# Designing a minibinder for Bacteroides NinG

The target is recombination protein NinG from Bacteroides.

Target sequence: MIRKLKSKKNDLKTKLDTVFSRYIRLRDVRPDGTFTCISCNKVLPYNQSDCGHYINRKHMSTRFSEKNCNAQCRSCNRYDEGNIQGYRRGLIAKYGESTVVLLESMKNQVNKISDYEYEAMIDHYRKEVKRLKKEKGIK

Starting minibinder: MKAKEKAKALKEIKSILQEMKRSGATEELVQQAKQRIEEAKEENKADAAFVVALWQIEFLLMQIIYKYQQKKKGKKGKKKKKKK

Predicted starting complex, target first:
Amino acid sequence: MIRKLKSKKNDLKTKLDTVFSRYIRLRDVRPDGTFTCISCNKVLPYNQSDCGHYINRKHMSTRFSEKNCNAQCRSCNRYDEGNIQGYRRGLIAKYGESTVVLLESMKNQVNKISDYEYEAMIDHYRKEVKRLKKEKGIK
Amino acid sequence: MKAKEKAKALKEIKSILQEMKRSGATEELVQQAKQRIEEAKEENKADAAFVVALWQIEFLLMQIIYKYQQKKKGKKGKKKKKKK
């Protein structure tokens, strides 16, 4: 019973991870099907984008923050130690330094997400993904 | 009716946040804001878009708290870091 409850929360977290990542990539793609990498400014096709987390995704306080997550090329995201500085510069340009400093301060905060909040976010971002795919002509 | 209750909840939350900006993010005001946000989420948990909106308002709350804490630290830190 306790094991079943924890397994459900892990399933909800996984579902939200998946749909939230799709939302971020779709949010950041242009109508021509390309995106600008938040950390290196390369312009690349949508299918080469990842959802990159500025503050590491292990920190639940920022894991599903729309400001902490931006489209990033695979090179930067998967070899990302050398490009954290590029990410920070990109975030400052996009949101301003005070927002970035807030994100950096939030990683030590406890943030519990209830099951109904996960379900609400999953439903919301599924609808947003559907809308953005139609709007931007992406399969 | 439900739309009016949600608008009222948002106005109440915004009012607390504005008070925090004006008079500071005291522990009492922070607790009032957190409690009101949680109550609004619980009362409206079937409305996914509203729950997400409240989640985003929690980010604004954290920004206000952070700015207030930095102003207090900045005053103390700048007094200690005055030129030697």

All structures and changes in binding described here are computed predictions, untested by experiment.

## Step 1: D47P

Binder Asp47, in helix 3, has no steady contact with the target. What happens if it becomes proline?

Prediction: The variant is a poorer predicted binder, with no reliable pose, so the starting sequence remains the working design. Contacts do not explain the loss.

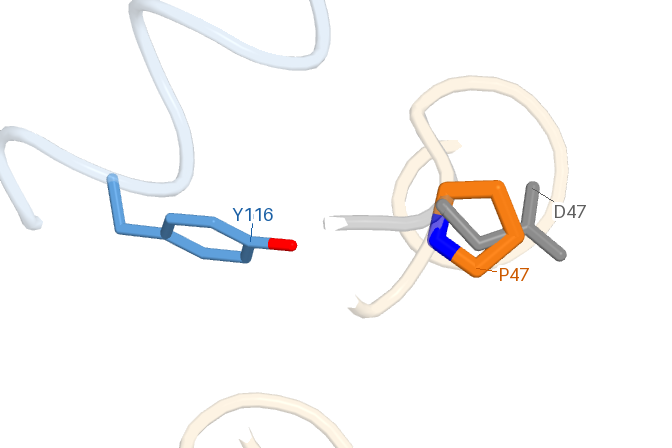
D47P near target Tyr116, with the old side chain gray, the new one orange and target residues blue. Dashes in these pictures mark polar contacts in a single prediction; the discussion ignores those that don't recur across predictions.

## Step 2: E5Y

Binder Glu5, in helix 1, also lacks a steady target partner. How does tyrosine fare here?

Prediction: The mutation is predicted to destabilize the complex and is dropped. The binder's placement becomes uncertain, with no lost contact to account for it.

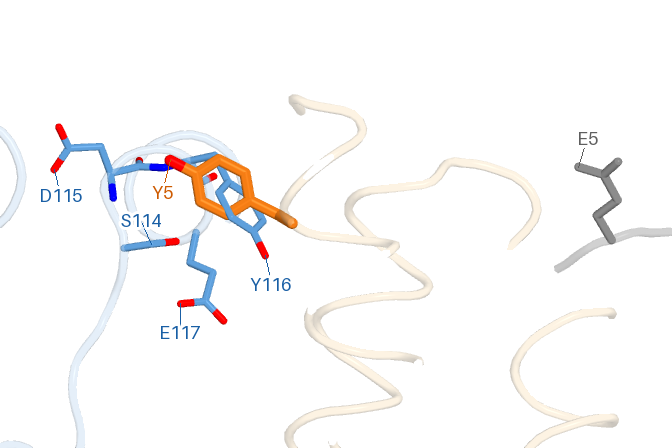
E5Y laid onto the earlier pose, near target Ser114, Asp115, Tyr116 and Glu117.

## Step 3: K45V

From a loop, binder Lys45 rests against target Tyr116. What does valine do in its place?

Prediction: This is a poorer predicted binder, without a dependable pose, and lysine stays. Short, branched valine may not reach the ring as lysine can.

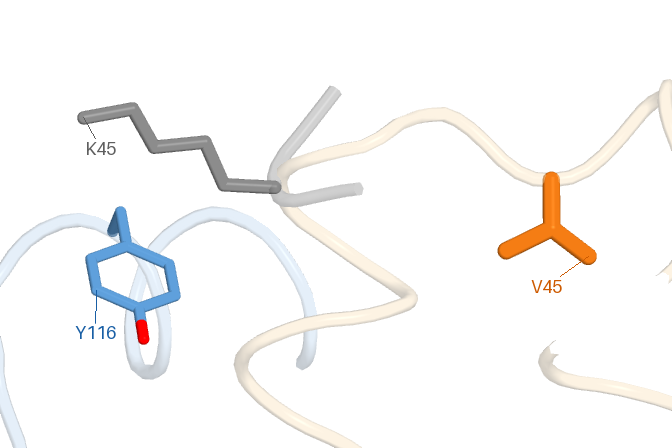
K45V laid onto the earlier pose, beside target Tyr116.

## Step 4: V51M

Binder Val51, in helix 3, lies against target Glu117 and Ala120. What follows from lengthening it to methionine?

Prediction: Methionine is predicted to destabilize the complex, so valine remains. No clear pose emerges, perhaps because the longer chain fits this space less neatly.

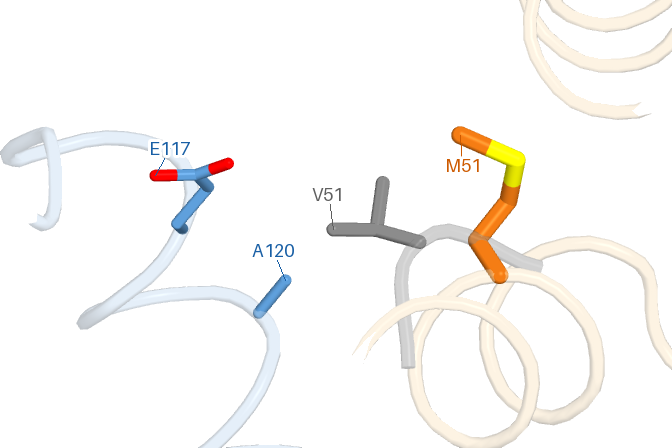
V51M beside target Glu117 and Ala120.

## Step 5: W55R

One turn along helix 3, binder Trp55 contacts target Ile113. What comes of trading its rings for positively charged arginine?

Prediction: The result is a far better predicted binder and becomes the working design. Arg55 forms a salt bridge with target Glu117 and leans on target Met121. Arginine probably suits this mixed surface by offering both a charged tip and a hydrocarbon stem.

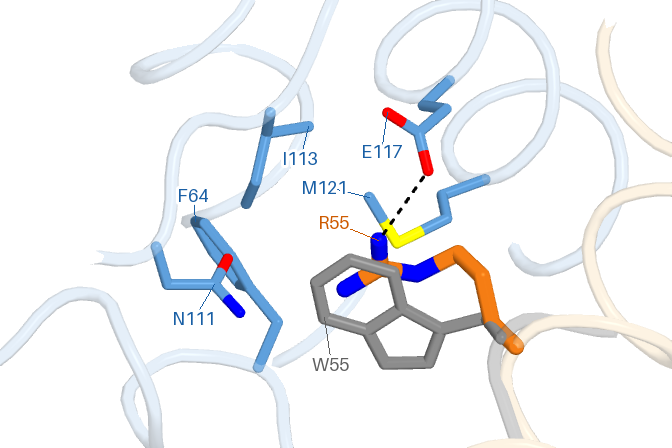
W55R among target Phe64, Asn111, Ile113, Glu117 and Met121.

## Step 6: V52L

Binder Val52, in helix 3, nestles among target Ala120, Met121 and His124. What difference does leucine's extra carbon make?

Prediction: It is predicted to destabilize the complex strongly, and valine is kept. The pose is unresolved, suggesting a site with little spare room.

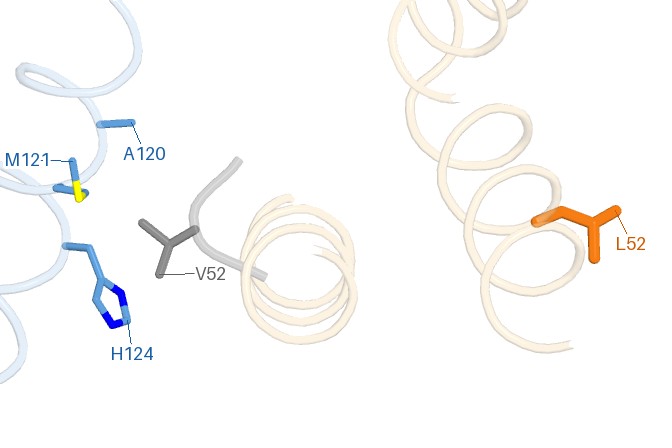
V52L laid onto the earlier pose, with target Ala120, Met121 and His124.

## Step 7: E42Q, V51A, Q56V

Binder Glu42, in helix 2, grazes target Tyr116. In helix 3, Val51 meets target Tyr116, Glu117 and Ala120, while Gln56 brushes target Glu66. How do glutamine, alanine and valine, respectively, compare?

Prediction: Together they give a far poorer predicted binder with no reliable placement, and all are discarded. Reduced packing at position 51 or lost polarity at 56 could contribute, but their effects cannot be separated.

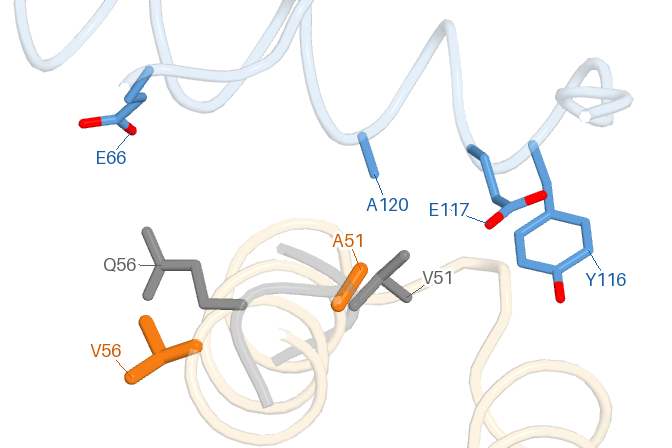
V51A and Q56V laid onto the earlier pose, with target Glu66, Tyr116, Glu117 and Ala120.

## Step 8: Q63E

Binder Gln63, in helix 3, sits against target Leu102. What does glutamate, similar in shape but negative, change?

Prediction: The mutation is predicted to stabilize the complex and joins the working design. Glu63 keeps the contact with Leu102, while binder Val51 loses target Tyr116. These contacts do not explain the gain, though attraction to target Lys67 might.

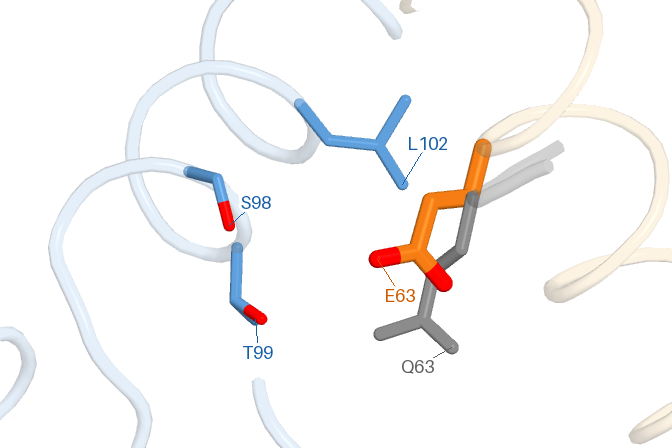
Q63E with target Ser98, Thr99 and Leu102.

## Step 9: E5Y

Binder Glu5 still has no steady target contact. With Arg55 and Glu63 now in the binder, how does tyrosine fare?

Prediction: This time it yields a far poorer predicted binder, and glutamate stays. Again the pose is uncertain and the contacts offer no reason.

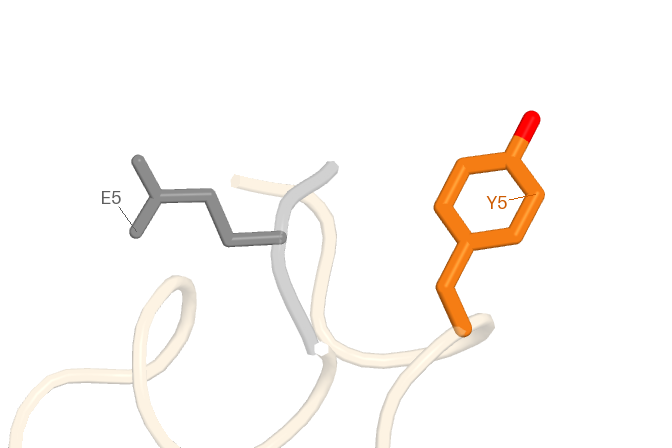
E5Y laid onto the earlier pose, with no target residue close enough to draw.

## Step 10: K41H, A48V, F59A, Y66E

Binder Lys41, in helix 2, touches target Tyr116 and forms a salt bridge with target Glu117. In helix 3, Ala48 meets target Ala120 and Asp123; Phe59 covers target Lys67, Leu102, Leu103 and Met106; and Tyr66 lies on target Val101, Leu102 and Ser105. What if they become histidine, valine, alanine and glutamate?

Prediction: The set is predicted to destabilize the complex greatly and is rejected. No convincing pose remains. Removing two aromatic rings from a largely hydrophobic patch is a plausible cause, although no mutation is tested alone.

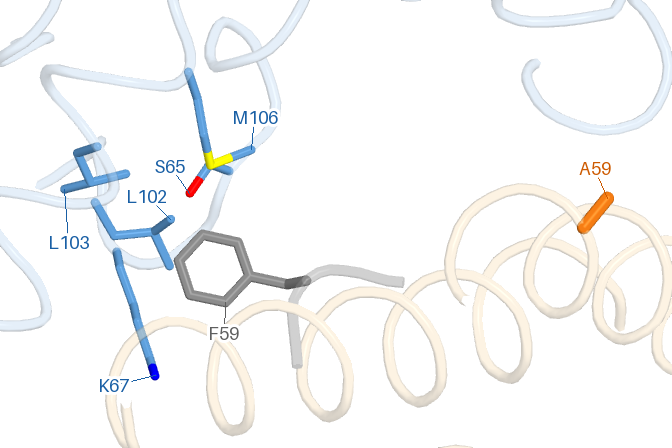
F59A laid onto the earlier pose, with target Ser65, Lys67, Leu102, Leu103 and Met106.

## Step 11: K2A, S23V, L29E

Binder Lys2 and Ser23, in helix 1, and Leu29, in helix 2, make no steady target contacts. What do alanine, valine and glutamate bring?

Prediction: A better predicted binder results, and all three enter the working design. The pose shifts: binder Ala2 and Glu5 settle against target Tyr116, and Glu5 hydrogen-bonds to target Ser114, despite nearing the like charge of target Glu117. Binder Lys41 loses its packing and salt bridge, while Val23 and Glu29 find no steady partner. The new helix 1 contacts may outweigh that loss, but no single mutation can take the credit.

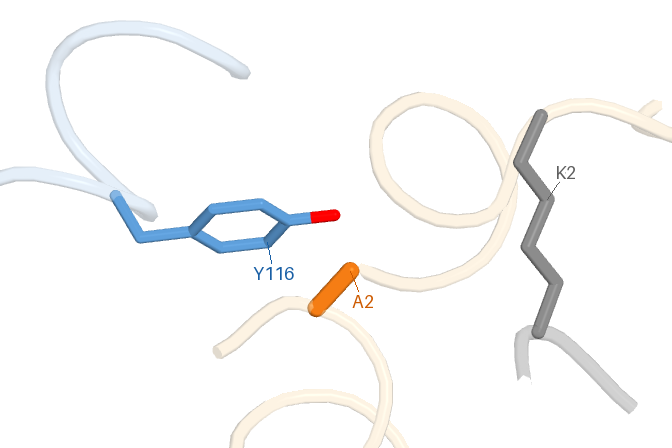
K2A beside target Tyr116, with the old binder laid onto the new pose.

## Step 12: A2N

Binder Ala2 now touches target Tyr116. How does asparagine serve there?

Prediction: Asparagine makes a far poorer predicted binder, lacking a clear pose, so alanine stays. The ring probably accommodates a small methyl group more readily than a larger, polar amide.

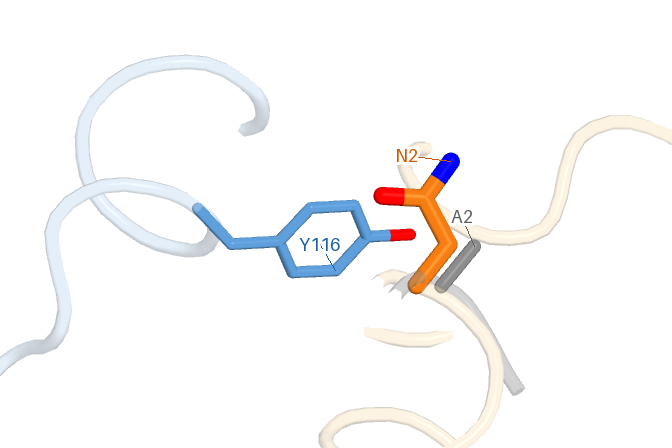
A2N beside target Tyr116.

## Step 13: E5D, V52I, Y66F

Binder Glu5 engages target Ser114 and Tyr116; Val52 contacts target Ala120, Met121 and His124; and Tyr66 touches target Leu102 and Ser105. What is the effect of their close relatives aspartate, isoleucine and phenylalanine?

Prediction: The trio is predicted to destabilize the complex strongly and is dropped. Each position keeps its partners, and Phe66 adds target Val101. However, binder Gln56 loses hydrogen bonds to target Glu66 and His124, and binder Glu63 loses its packing against target Lys67. Small changes in shape may therefore disturb contacts elsewhere.

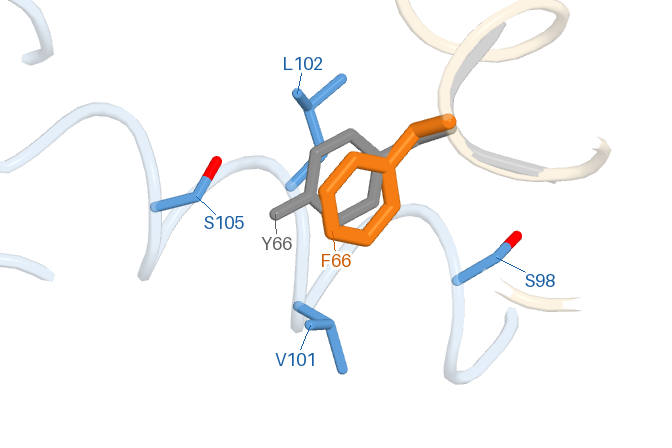
Y66F with target Ser98, Val101, Leu102 and Ser105.

## Step 14: M1Q, D47P, Y66M, K81A

The binder's terminal Met1 and its Asp47 both skim target Tyr116. Tyr66 rests on target Leu102 and Ser105, and binder Lys81, in helix 4, has no steady partner. Where do glutamine, proline, methionine and alanine, respectively, lead?

Prediction: They give a better predicted binder, the new working design. Met66 lies along target Ser98, Val101 and Leu102, Pro47 still skims Tyr116, and Gln1 and Ala81 make no steady contact. Flexible methionine may fit this patch well, though its share is unknown. D47P, unfavorable alone in step 1, is either tolerated in this setting or offset by the other mutations.

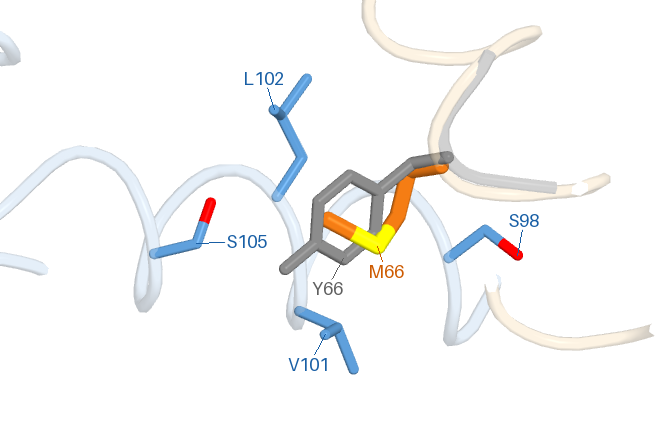
Y66M with target Ser98, Val101, Leu102 and Ser105.

## Step 15: P47I, V51R, Q56H, E63Y

In helix 3, binder Pro47 and Val51 lightly touch target Tyr116, with Val51 also grazing target Glu117. Gln56 hydrogen-bonds to target Glu66. Glu63 contacts the target's Leu102, salt-bridges its Lys67 and hydrogen-bonds to its Thr99. What happens with isoleucine, arginine, histidine and tyrosine in these four places?

Prediction: This far poorer predicted binder cannot be placed reliably and is set aside. Tyrosine cannot preserve the salt bridge, and the bulkier residues may crowd the interface, but the cause is not isolated.

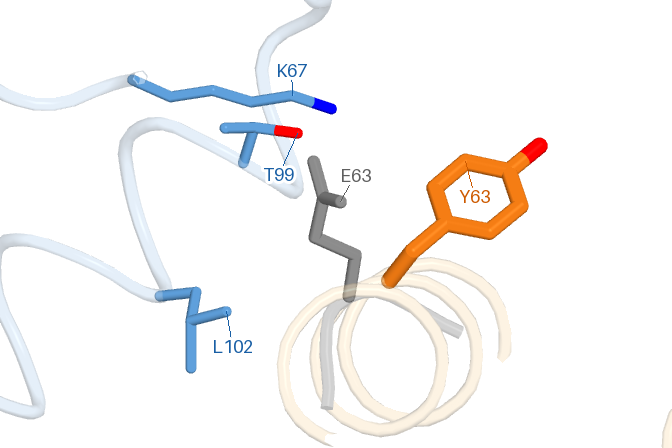
E63Y laid onto the earlier pose, with target Lys67, Thr99 and Leu102.

## Step 16: E5M, R55K, F59M, E63T

Binder Glu5 hydrogen-bonds to target Ser114, Arg55 pairs with target Glu117, Phe59 covers the patch around target Leu102, and Glu63 pairs with target Lys67. How do methionine, lysine, methionine and threonine compare?

Prediction: The combination is predicted to destabilize the complex greatly, leaving the working design unchanged. No dependable pose is found. Altering several polar contacts while removing an aromatic ring may disrupt too much at once.

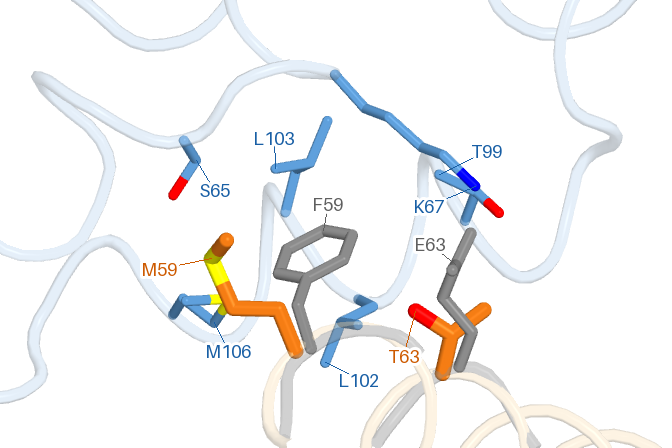
F59M and E63T laid onto the earlier pose, with target Lys67, Thr99, Leu102, Leu103 and Met106.

## What does this target want from a binder?

The best design comes from step 14 and is a far better predicted binder than the start. It carries M1Q, K2A, S23V, L29E, D47P, W55R, Q63E, Y66M and K81A, and its interface is modelled with confidence.

Final sequence: QAAKEKAKALKEIKSILQEMKRVGATEEEVQQAKQRIEEAKEENKAPAAFVVALRQIEFLLMEIIMKYQQKKKGKKGKKKAKKK

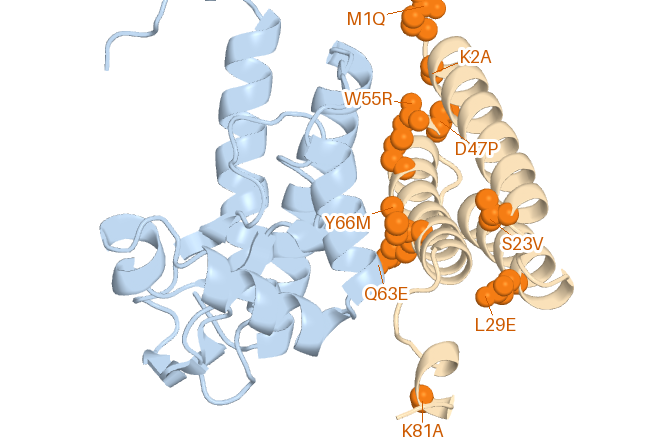
The final complex, with the target pale blue, the binder pale orange and side chains that differ from the start as orange spheres.

The predictions favor an interface carried mainly by binder helix 3, with charges that complement the target's. Arg55 pairs with target Glu117, and Glu63 with target Lys67; each is supported by a single mutation. Between them, the amide of Gln56 hydrogen-bonds to target Glu66.

They also favor side chains sized to their sites. Compact binder Ala48 and Val52 sit around target Ala120, while the larger, hydrophobic Phe59, Met62 and Met66 gather around target Leu102. Binder Gln70 extends the contact to target Ser98 and Val101. From helix 1, small Ala2 meets target Tyr116, and Glu5 hydrogen-bonds to target Ser114.

In the binder, the predictions argue against asparagine at position 2, tyrosine at 5, valine at 45, methionine at 51 and extra bulk at 52. Replacing Gln56, Phe59 or Glu63 also looks unfavorable, although for Gln56 and Phe59 that evidence comes only from combined mutations.